# A Nanobody Against a Viral ACB Domain

A phenylalanine on one of the target's helices sat at the heart of this site, within reach of all three of the nanobody's binding loops. The target was an ACB domain-containing protein from Florenciella sp. virus SA2. Every structure and every change in binding described here was computed, not measured.

Target sequence: MNKSNLENKFDMSCMLIKTLVRPPSDKDLLYLYGMYKQATIGNCNDVEPSKFNMKQHAKWEAWSMKKDIHKSVAMAFYIAKVDEIFVALNKR

Starting nanobody: QVQLQESGGGLVQPGGSLRLSCAASGRLSSGGAPSWFRQAPGKEREFVATAIWANGKPFYADSVQGRFTVSRDNAKNTVYLQMNSLKPEDTAVYYCAIFELLPRGSFEQYWGQGTQVTVSS

Predicted complex (target, then binder):
């Protein structure tokens, strides 16, 4: 019924990452995408796309590699990655 | 291969404290997330707490926030769950799990066999 504190922090991190003027690296975006899908949907059951569809294949792979991570742990990994990105931006 | 062993469970009165330990044998990377789960009789296993090895903050289920603390001793390859202000509702088998990031970006997960915690008058 009510969102947990962890779920609220996860939602805030999703919103926060969208506020960046410069997007994160492709590597970080794929990591966040995979954790987001694992946290919100669970294991990837999509058929592997053609490798010639490079963005679609990379997104599928990023999600598939998070197989069996518990929802709450995936949220924690997502939040930690967003924090890491913002810490790195503040150092320069 | 990593094996996990929980210890520290037992019988305690409401308001009491216990510290659970989760000793890992084998090699762990810095990309892991040591986590605690619990399962009460007749209920599904539920998330209790997780921490990110590197420098992430611990995260807790709402029911334990402020009462439980996760910590780590890297030299002993051990994760702890300090449980304070225990309530009968905390009665469960507690499981340690580690979700470890592998070089290619996939994850391995390791689970202990559990330790019983009983909070009763």
């Amino acid at each position: 019924m009510n969102k947990s504190n962890l779920e609220n922090k996860f939602d805030m991190s999703c919103m926060l990452i969208k506020t960046l003027v410069r997007p994160p690296s492709d590597k970080d975006l794929l990591y966040l995408y995979g954790m987001y899908k694992q946290a919100t949907i669970g294991n990837c059951n999509d058929v592997e796309p053609s490798k010639f569809n490079m963005k679609q294949h990379a997104k599928w792979e990023a999600w598939s590699m998070k197989k069996d991570i518990h929802k709450s742990v995936a949220m924690a990994f997502y939040i930690a990655k967003v924090d890491e990105i913002f810490v790195a931006l503040n150092k320069r | 291969q990593v094996q996990l062993q929980e210890s520290g469970g037992g019988l305690v009165q409401p308001g009491g404290s216990l510290r659970l330990s989760c000793a890992a044998s084998g090699r762990l990377s810095s990309g892991g997330a040591p986590s605690w789960f619990r399962q009460a009789p007749g209920k599904e296993r539920e998330f209790v707490a997780t921490a990110i090895w590197a420098n992430g903050k611990p995260f807790y289920a709402d029911s334990v926030q402020g009462r439980f603390t996760v910590s780590r001793d890297n030299a002993k390859n051990t994760v702890y769950l300090q449980m304070n202000s225990l309530k009968p509702e905390d009665t469960a088998v507690y499981y340690c799990a580690i979700f470890e990031l592998l070089p290619r970006g996939s994850f391995e997960q390791y689970w202990g066999q559990g330790t019983q915690v009983t909070v009763s008058s």

Numbering runs sequentially along each chain rather than by an antibody scheme. That phenylalanine, the target's Phe77, met the binder's Ala33 in CDR1, Ile52 in CDR2 and Phe107 in CDR3. Each round edited the best design so far, which we call the baseline.

## Round 1

We begin with Thr50Ser, Arg104Asn, Gly105Gln and Phe107Ile. Verdict: a large predicted loss. In CDR3, Phe107 had rested against the target's Met35, Lys66, Ile69 and Phe77. The smaller isoleucine gave up Lys66, perhaps filling that space less well. New backbone hydrogen bonds to the target's Met65 and Lys66 were not enough to rescue the variant.

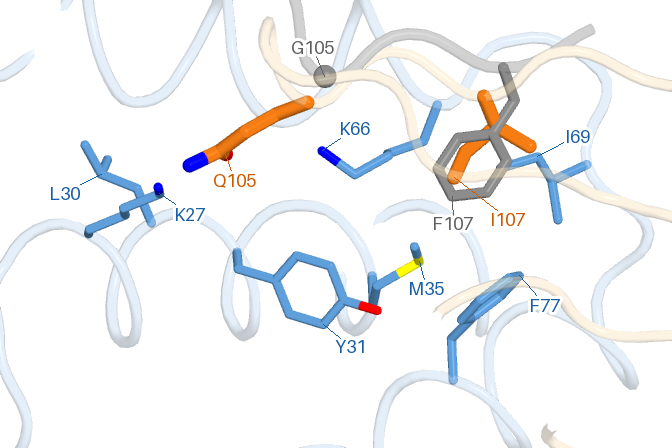
Phe107Ile and Gly105Gln near the target's Met35, Lys66, Ile69 and Phe77, with old side chains gray, new ones orange and target residues blue. The close-ups each come from a single predicted structure, whose polar contacts are dashed; only those that persist from model to model count as bonds in the text.

## Round 2

The variant with Gly32Asn, Phe59Leu and Ser106Lys was predicted to be far less able to bind. No reliable complex emerged, so we only know the old contacts. In CDR2, Phe59 had spanned the target's Leu6, Lys9, Ala76 and Ile79, a stretch that leucine may be too small to cover.

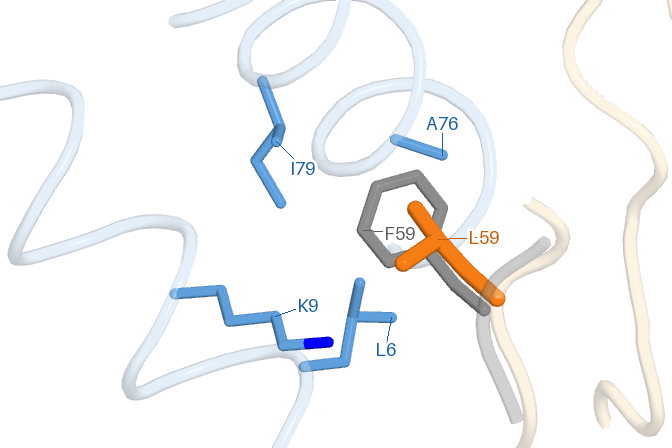
Phe59Leu beside the target's Leu6, Lys9, Ala76 and Ile79.

## Round 3

Together, Gly31Asp, Lys57Ala and Gln109Ile boosted predicted affinity, and all three entered the baseline. In CDR3, Gln109 had hydrogen-bonded to the backbone of the target's Asp68, whereas isoleucine packed against that residue. Nonpolar contact may suit this loop, but the credit stayed shared, even though the binder's Asp31 and Ala57 made no lasting contact.

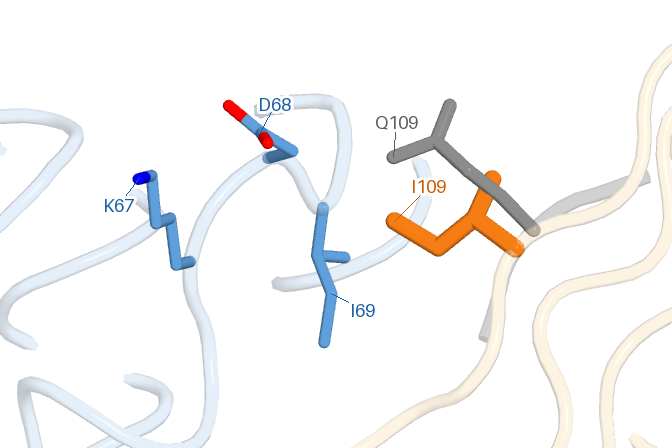
Gln109Ile beside the target's Lys67, Asp68 and Ile69.

## Round 4

Next came Asn55Gln, Phe59Leu and Phe99Glu. Verdict: a steep drop in predicted binding. CDR3's Phe99 had covered the target's Ile69, Val73 and Phe77, a greasy patch presumably ill suited to a charge. The binder shifted, leaving glutamate against the target's Tyr31 and Phe77. Gln55 reached the target's Lys9 and Asp83, but Leu59 lost Ala76 and Ile79.

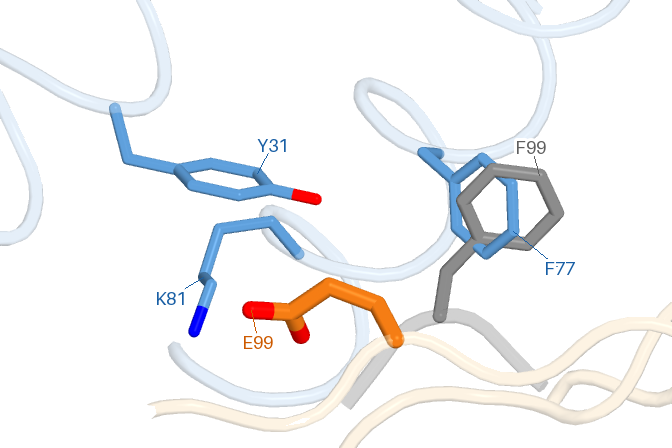
Phe99Glu near the target's Tyr31, Phe77 and Lys81, with the old binder laid onto the new pose.

## Round 5

Ser35Thr, Ile52Val and Phe99Asp were expected to leave the binder much less able to bind. The model could not place it with confidence. Aspartate replaced the ring that had covered the greasy patch, and valine shortened the side chain that had met the target's Ala76, Phe77 and Ala80. Either could have hurt.

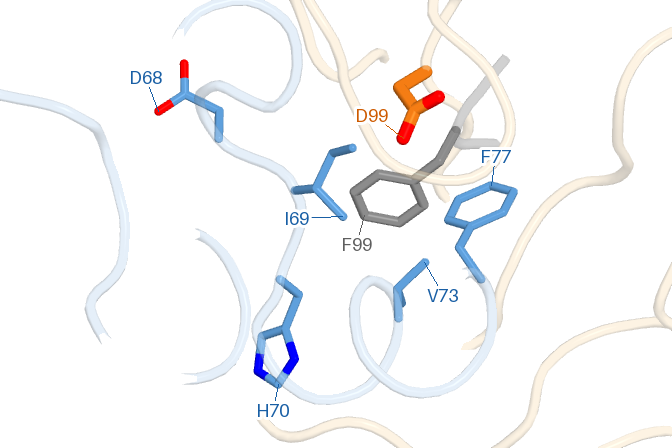
Phe99Asp near the target's Ile69, Val73 and Phe77, with the variant laid onto the baseline's pose.

## Round 6

The combination of Ile52Met, Leu101Tyr and Ser106Trp severely compromised predicted affinity. Methionine kept the target's Ala76 and Phe77 but lost Ala80, hinting that isoleucine's branched shape fitted the helix better. Tyr101 gained the target's Tyr31, while Trp106, for all its bulk, met only Met65, as serine had.

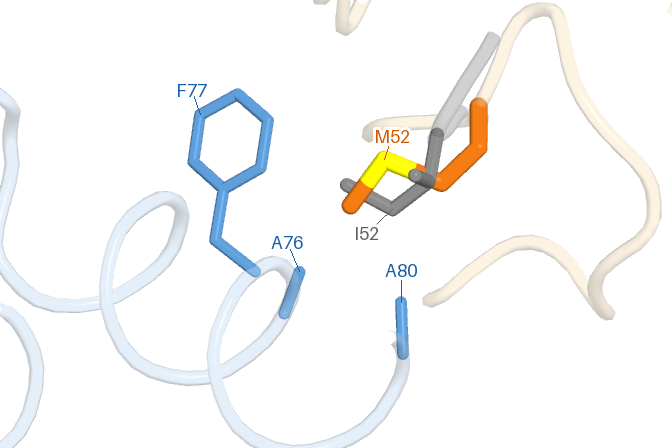
Ile52Met beside the target's Ala76, Phe77 and Ala80.

## Round 7

Then we had Gly32Leu, Phe99Asn and Gly105Val. Verdict: a heavy predicted loss. Small, polar asparagine kept only the target's Ile69, giving up Val73 and Phe77, which suggests that removing the ring was costly even without adding charge. The binder's Ile52 also lost Ala80, which its Ala54 picked up, and Ile109 lost Asp68.

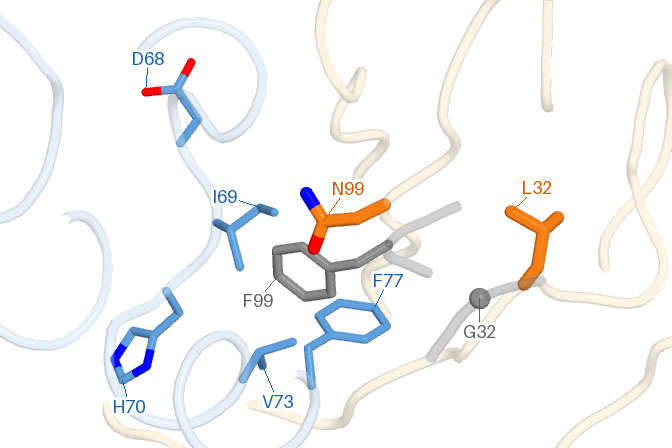
Phe99Asn and Gly32Leu, with the target's Ile69, Val73 and Phe77.

## Round 8

With Ile52Tyr, Asn55Trp and Phe59Trp, the binder was predicted to hold the target far less well. Trp55 reached the target's Val87 and Trp59 added Asn5 and Lys9, yet Tyr52 and Trp59 both lost Ala76. Three enlarged side chains may have kept CDR2 from sitting close to that small alanine.

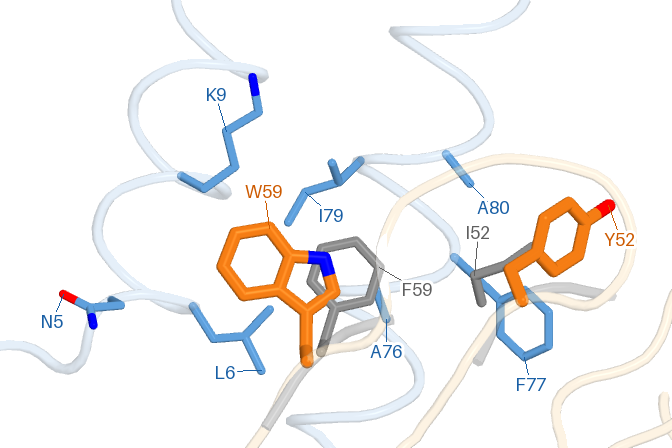
Phe59Trp and Ile52Tyr along the target's Leu6, Lys9, Ala76, Phe77, Ile79 and Ala80.

## Round 9

Gly32Leu, Asn55Val and Phe99Trp sharply reduced predicted affinity. Tryptophan kept all of phenylalanine's partners and added the target's His70, while Val55 settled against Ala80. These contacts do not explain the loss. The larger ring, or the loss of flexible Gly32 in CDR1, may have strained the binder.

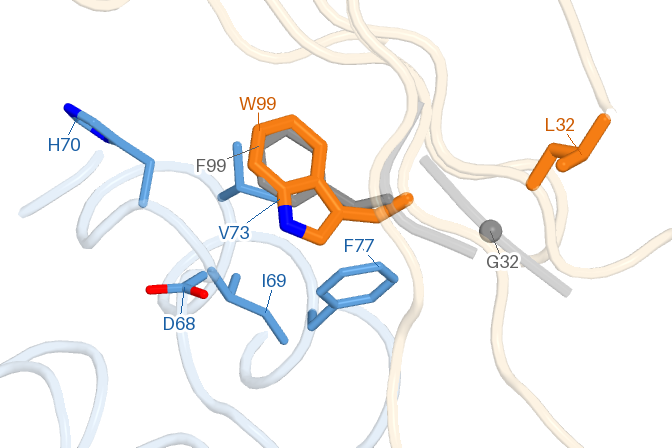
Phe99Trp and Gly32Leu, with the target's Ile69, His70, Val73 and Phe77.

## Round 10

This round combined Thr50Met, Ile52Val, Ser106Val and Phe107Ile. Verdict: a large predicted loss. No dependable binding arrangement was found. The binder's Ile52 and Phe107 had both leaned on the target's Phe77, so shrinking them together plausibly weakened the center of the interface.

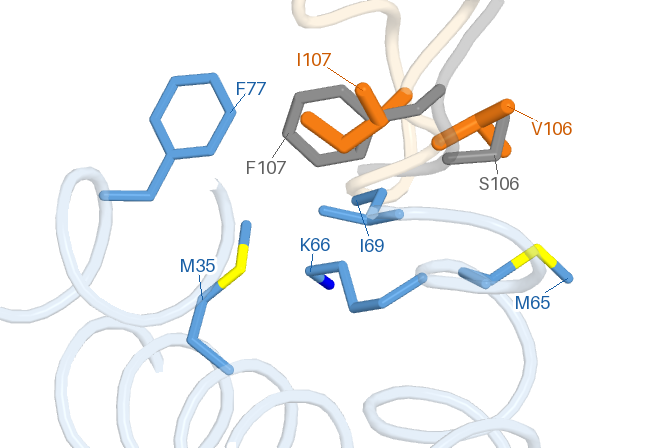
Phe107Ile and Ser106Val near the target's Met35, Met65, Ile69 and Phe77.

## Round 11

The variant carrying Phe99Tyr, Leu101Ile, Gly105Ser and Ser106Arg was predicted to bind about as well as the baseline, which stayed in place. Tyrosine preserved the ring against the target's Ile69, Val73 and Phe77 and added a hydrogen bond to the backbone of His70. Ile101 reached Phe77, and Arg106 kept Met65. The added contacts brought no clear net benefit.

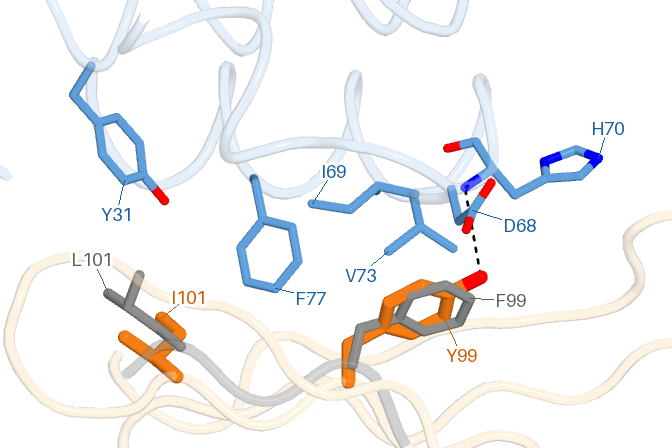
Phe99Tyr and Leu101Ile near the target's Tyr31, Ile69, His70, Val73 and Phe77.

## Round 12

Ile52Tyr, Phe99Ile, Gly105Ala and Phe107Tyr badly compromised predicted affinity. The binder's placement became uncertain, so the cause is conjecture. Isoleucine was greasy but lacked Phe99's flat face, and Tyr107 brought a hydroxyl to the largely nonpolar space among the target's Met35, Ile69 and Phe77.

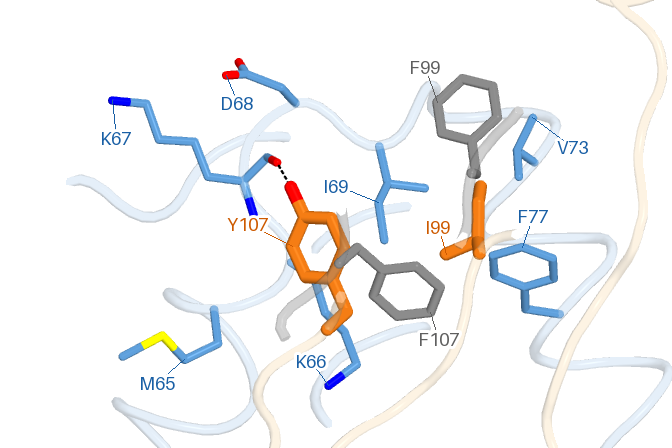
Phe107Tyr and Phe99Ile near the target's Lys66, Ile69, Val73 and Phe77.

## Round 13

Here the edits were Leu101Ile, Gly105Leu and Phe107Trp. Verdict: far weaker predicted binding. Tryptophan touched the same target residues as phenylalanine had, but the binder's Ser106 lost Met65 and its framework Phe47 lost Val73. Extra bulk in CDR3 may have pushed those neighbors away.

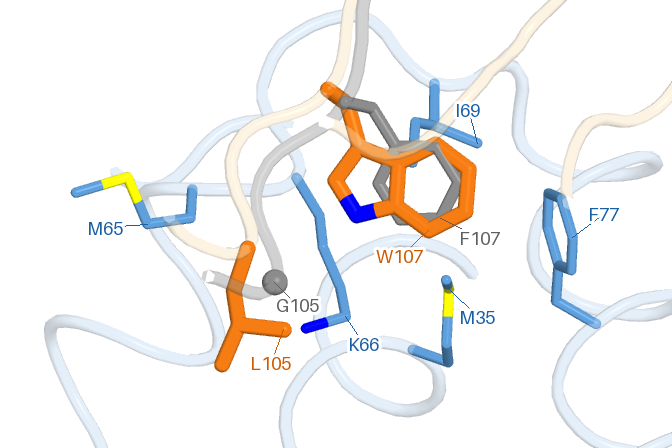
Phe107Trp and Gly105Leu near the target's Met35, Met65, Lys66, Ile69 and Phe77.

## Round 14

Phe59Pro, Phe99Lys, Gly105Leu and Phe107Leu were expected to leave the binder far less able to engage the target. No trustworthy complex formed in the model. Three rings that had covered nonpolar surface, from the target's Leu6 to Ile69 and Phe77, vanished at once, probably removing too much packing.

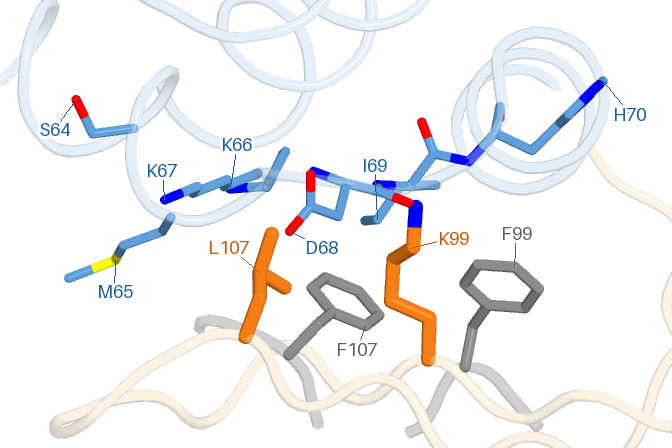
Phe99Lys and Phe107Leu near the target's Met65, Lys66, Ile69 and His70, with the variant laid onto the baseline's pose.

## Round 15

Together, Pro34Leu, Trp53Arg, Pro58Thr and Ser106Arg raised predicted affinity, and all four joined the baseline. Arginine lay against the target's Met65, as serine had, and the other three positions had no persistent contact before or after. The contacts leave this gain unexplained. Replacing two prolines may have let CDR1 and CDR2 settle differently.

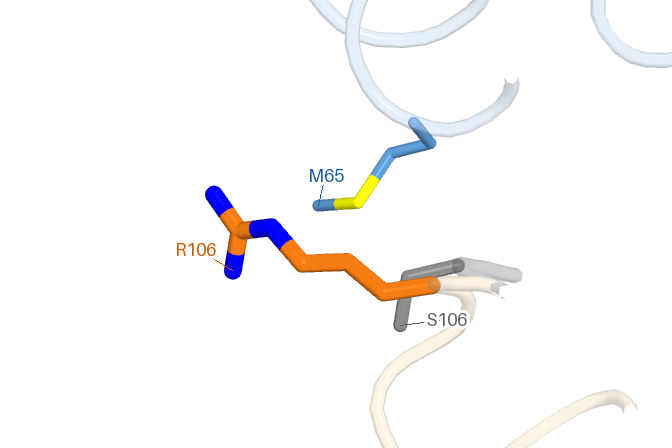
Ser106Arg beside the target's Met65.

## Round 16

We turn to Ser35Ile, Ile52Pro, Phe59Gln and Phe99Val. Verdict: a large predicted loss. The model found no convincing way to seat the binder. Ile52, Phe59 and Phe99 had together covered the target's helix from Val73 to Ala80, and smaller or more polar replacements probably could not.

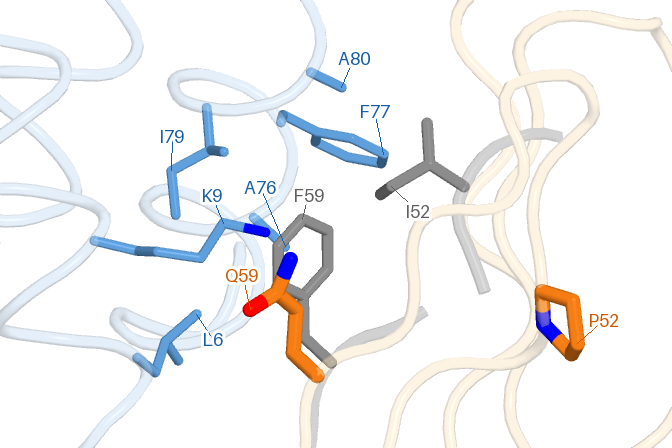
Phe59Gln and Ile52Pro near the target's Leu6, Ala76, Phe77, Ile79 and Ala80.

## What this target wants

The best design came from round 15 and carried Gly31Asp, Pro34Leu, Trp53Arg, Lys57Ala, Pro58Thr, Ser106Arg and Gln109Ile. It was predicted to bind far better than the starting nanobody, with a confidently modelled interface.

Final nanobody: QVQLQESGGGLVQPGGSLRLSCAASGRLSSDGALSWFRQAPGKEREFVATAIRANGATFYADSVQGRFTVSRDNAKNTVYLQMNSLKPEDTAVYYCAIFELLPRGRFEIYWGQGTQVTVSS

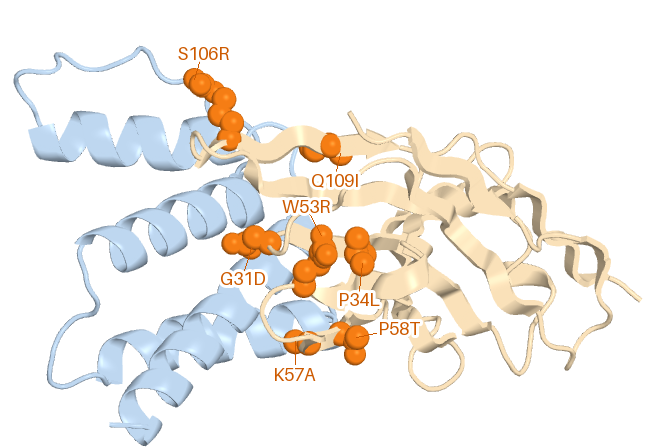
The whole final complex, with the target pale blue, the binder pale orange and side chains that differ from the start as orange spheres.

Because edits always came in groups, no single one was proven responsible. Still, the predictions favored a close nonpolar fit around the target's Phe77. On the binder, that meant branched Ile52 against Ala76, Phe77 and Ala80, Phe59 bridging Leu6, Ala76 and Ile79, and Phe107 among Met35, Lys66, Ile69 and Phe77. Position 99 suited phenylalanine, or perhaps tyrosine, over Ile69, Val73 and Phe77.

Several supporting binder residues were never varied: Ala33 on Phe77, framework Phe37 and Phe47 on Val73, and Asp62 hydrogen-bonded to the backbone of Asn5. At the rim, the favored design placed Ile109 against the target's Asp68 and Ile69, and Arg106 against Met65.

The predictions argued against shrinking or substantially enlarging binder residues 52, 59, 99 and 107, and against charge at 99. They favored keeping that core intact and varying its surroundings, since added contacts alone did not reliably raise predicted affinity.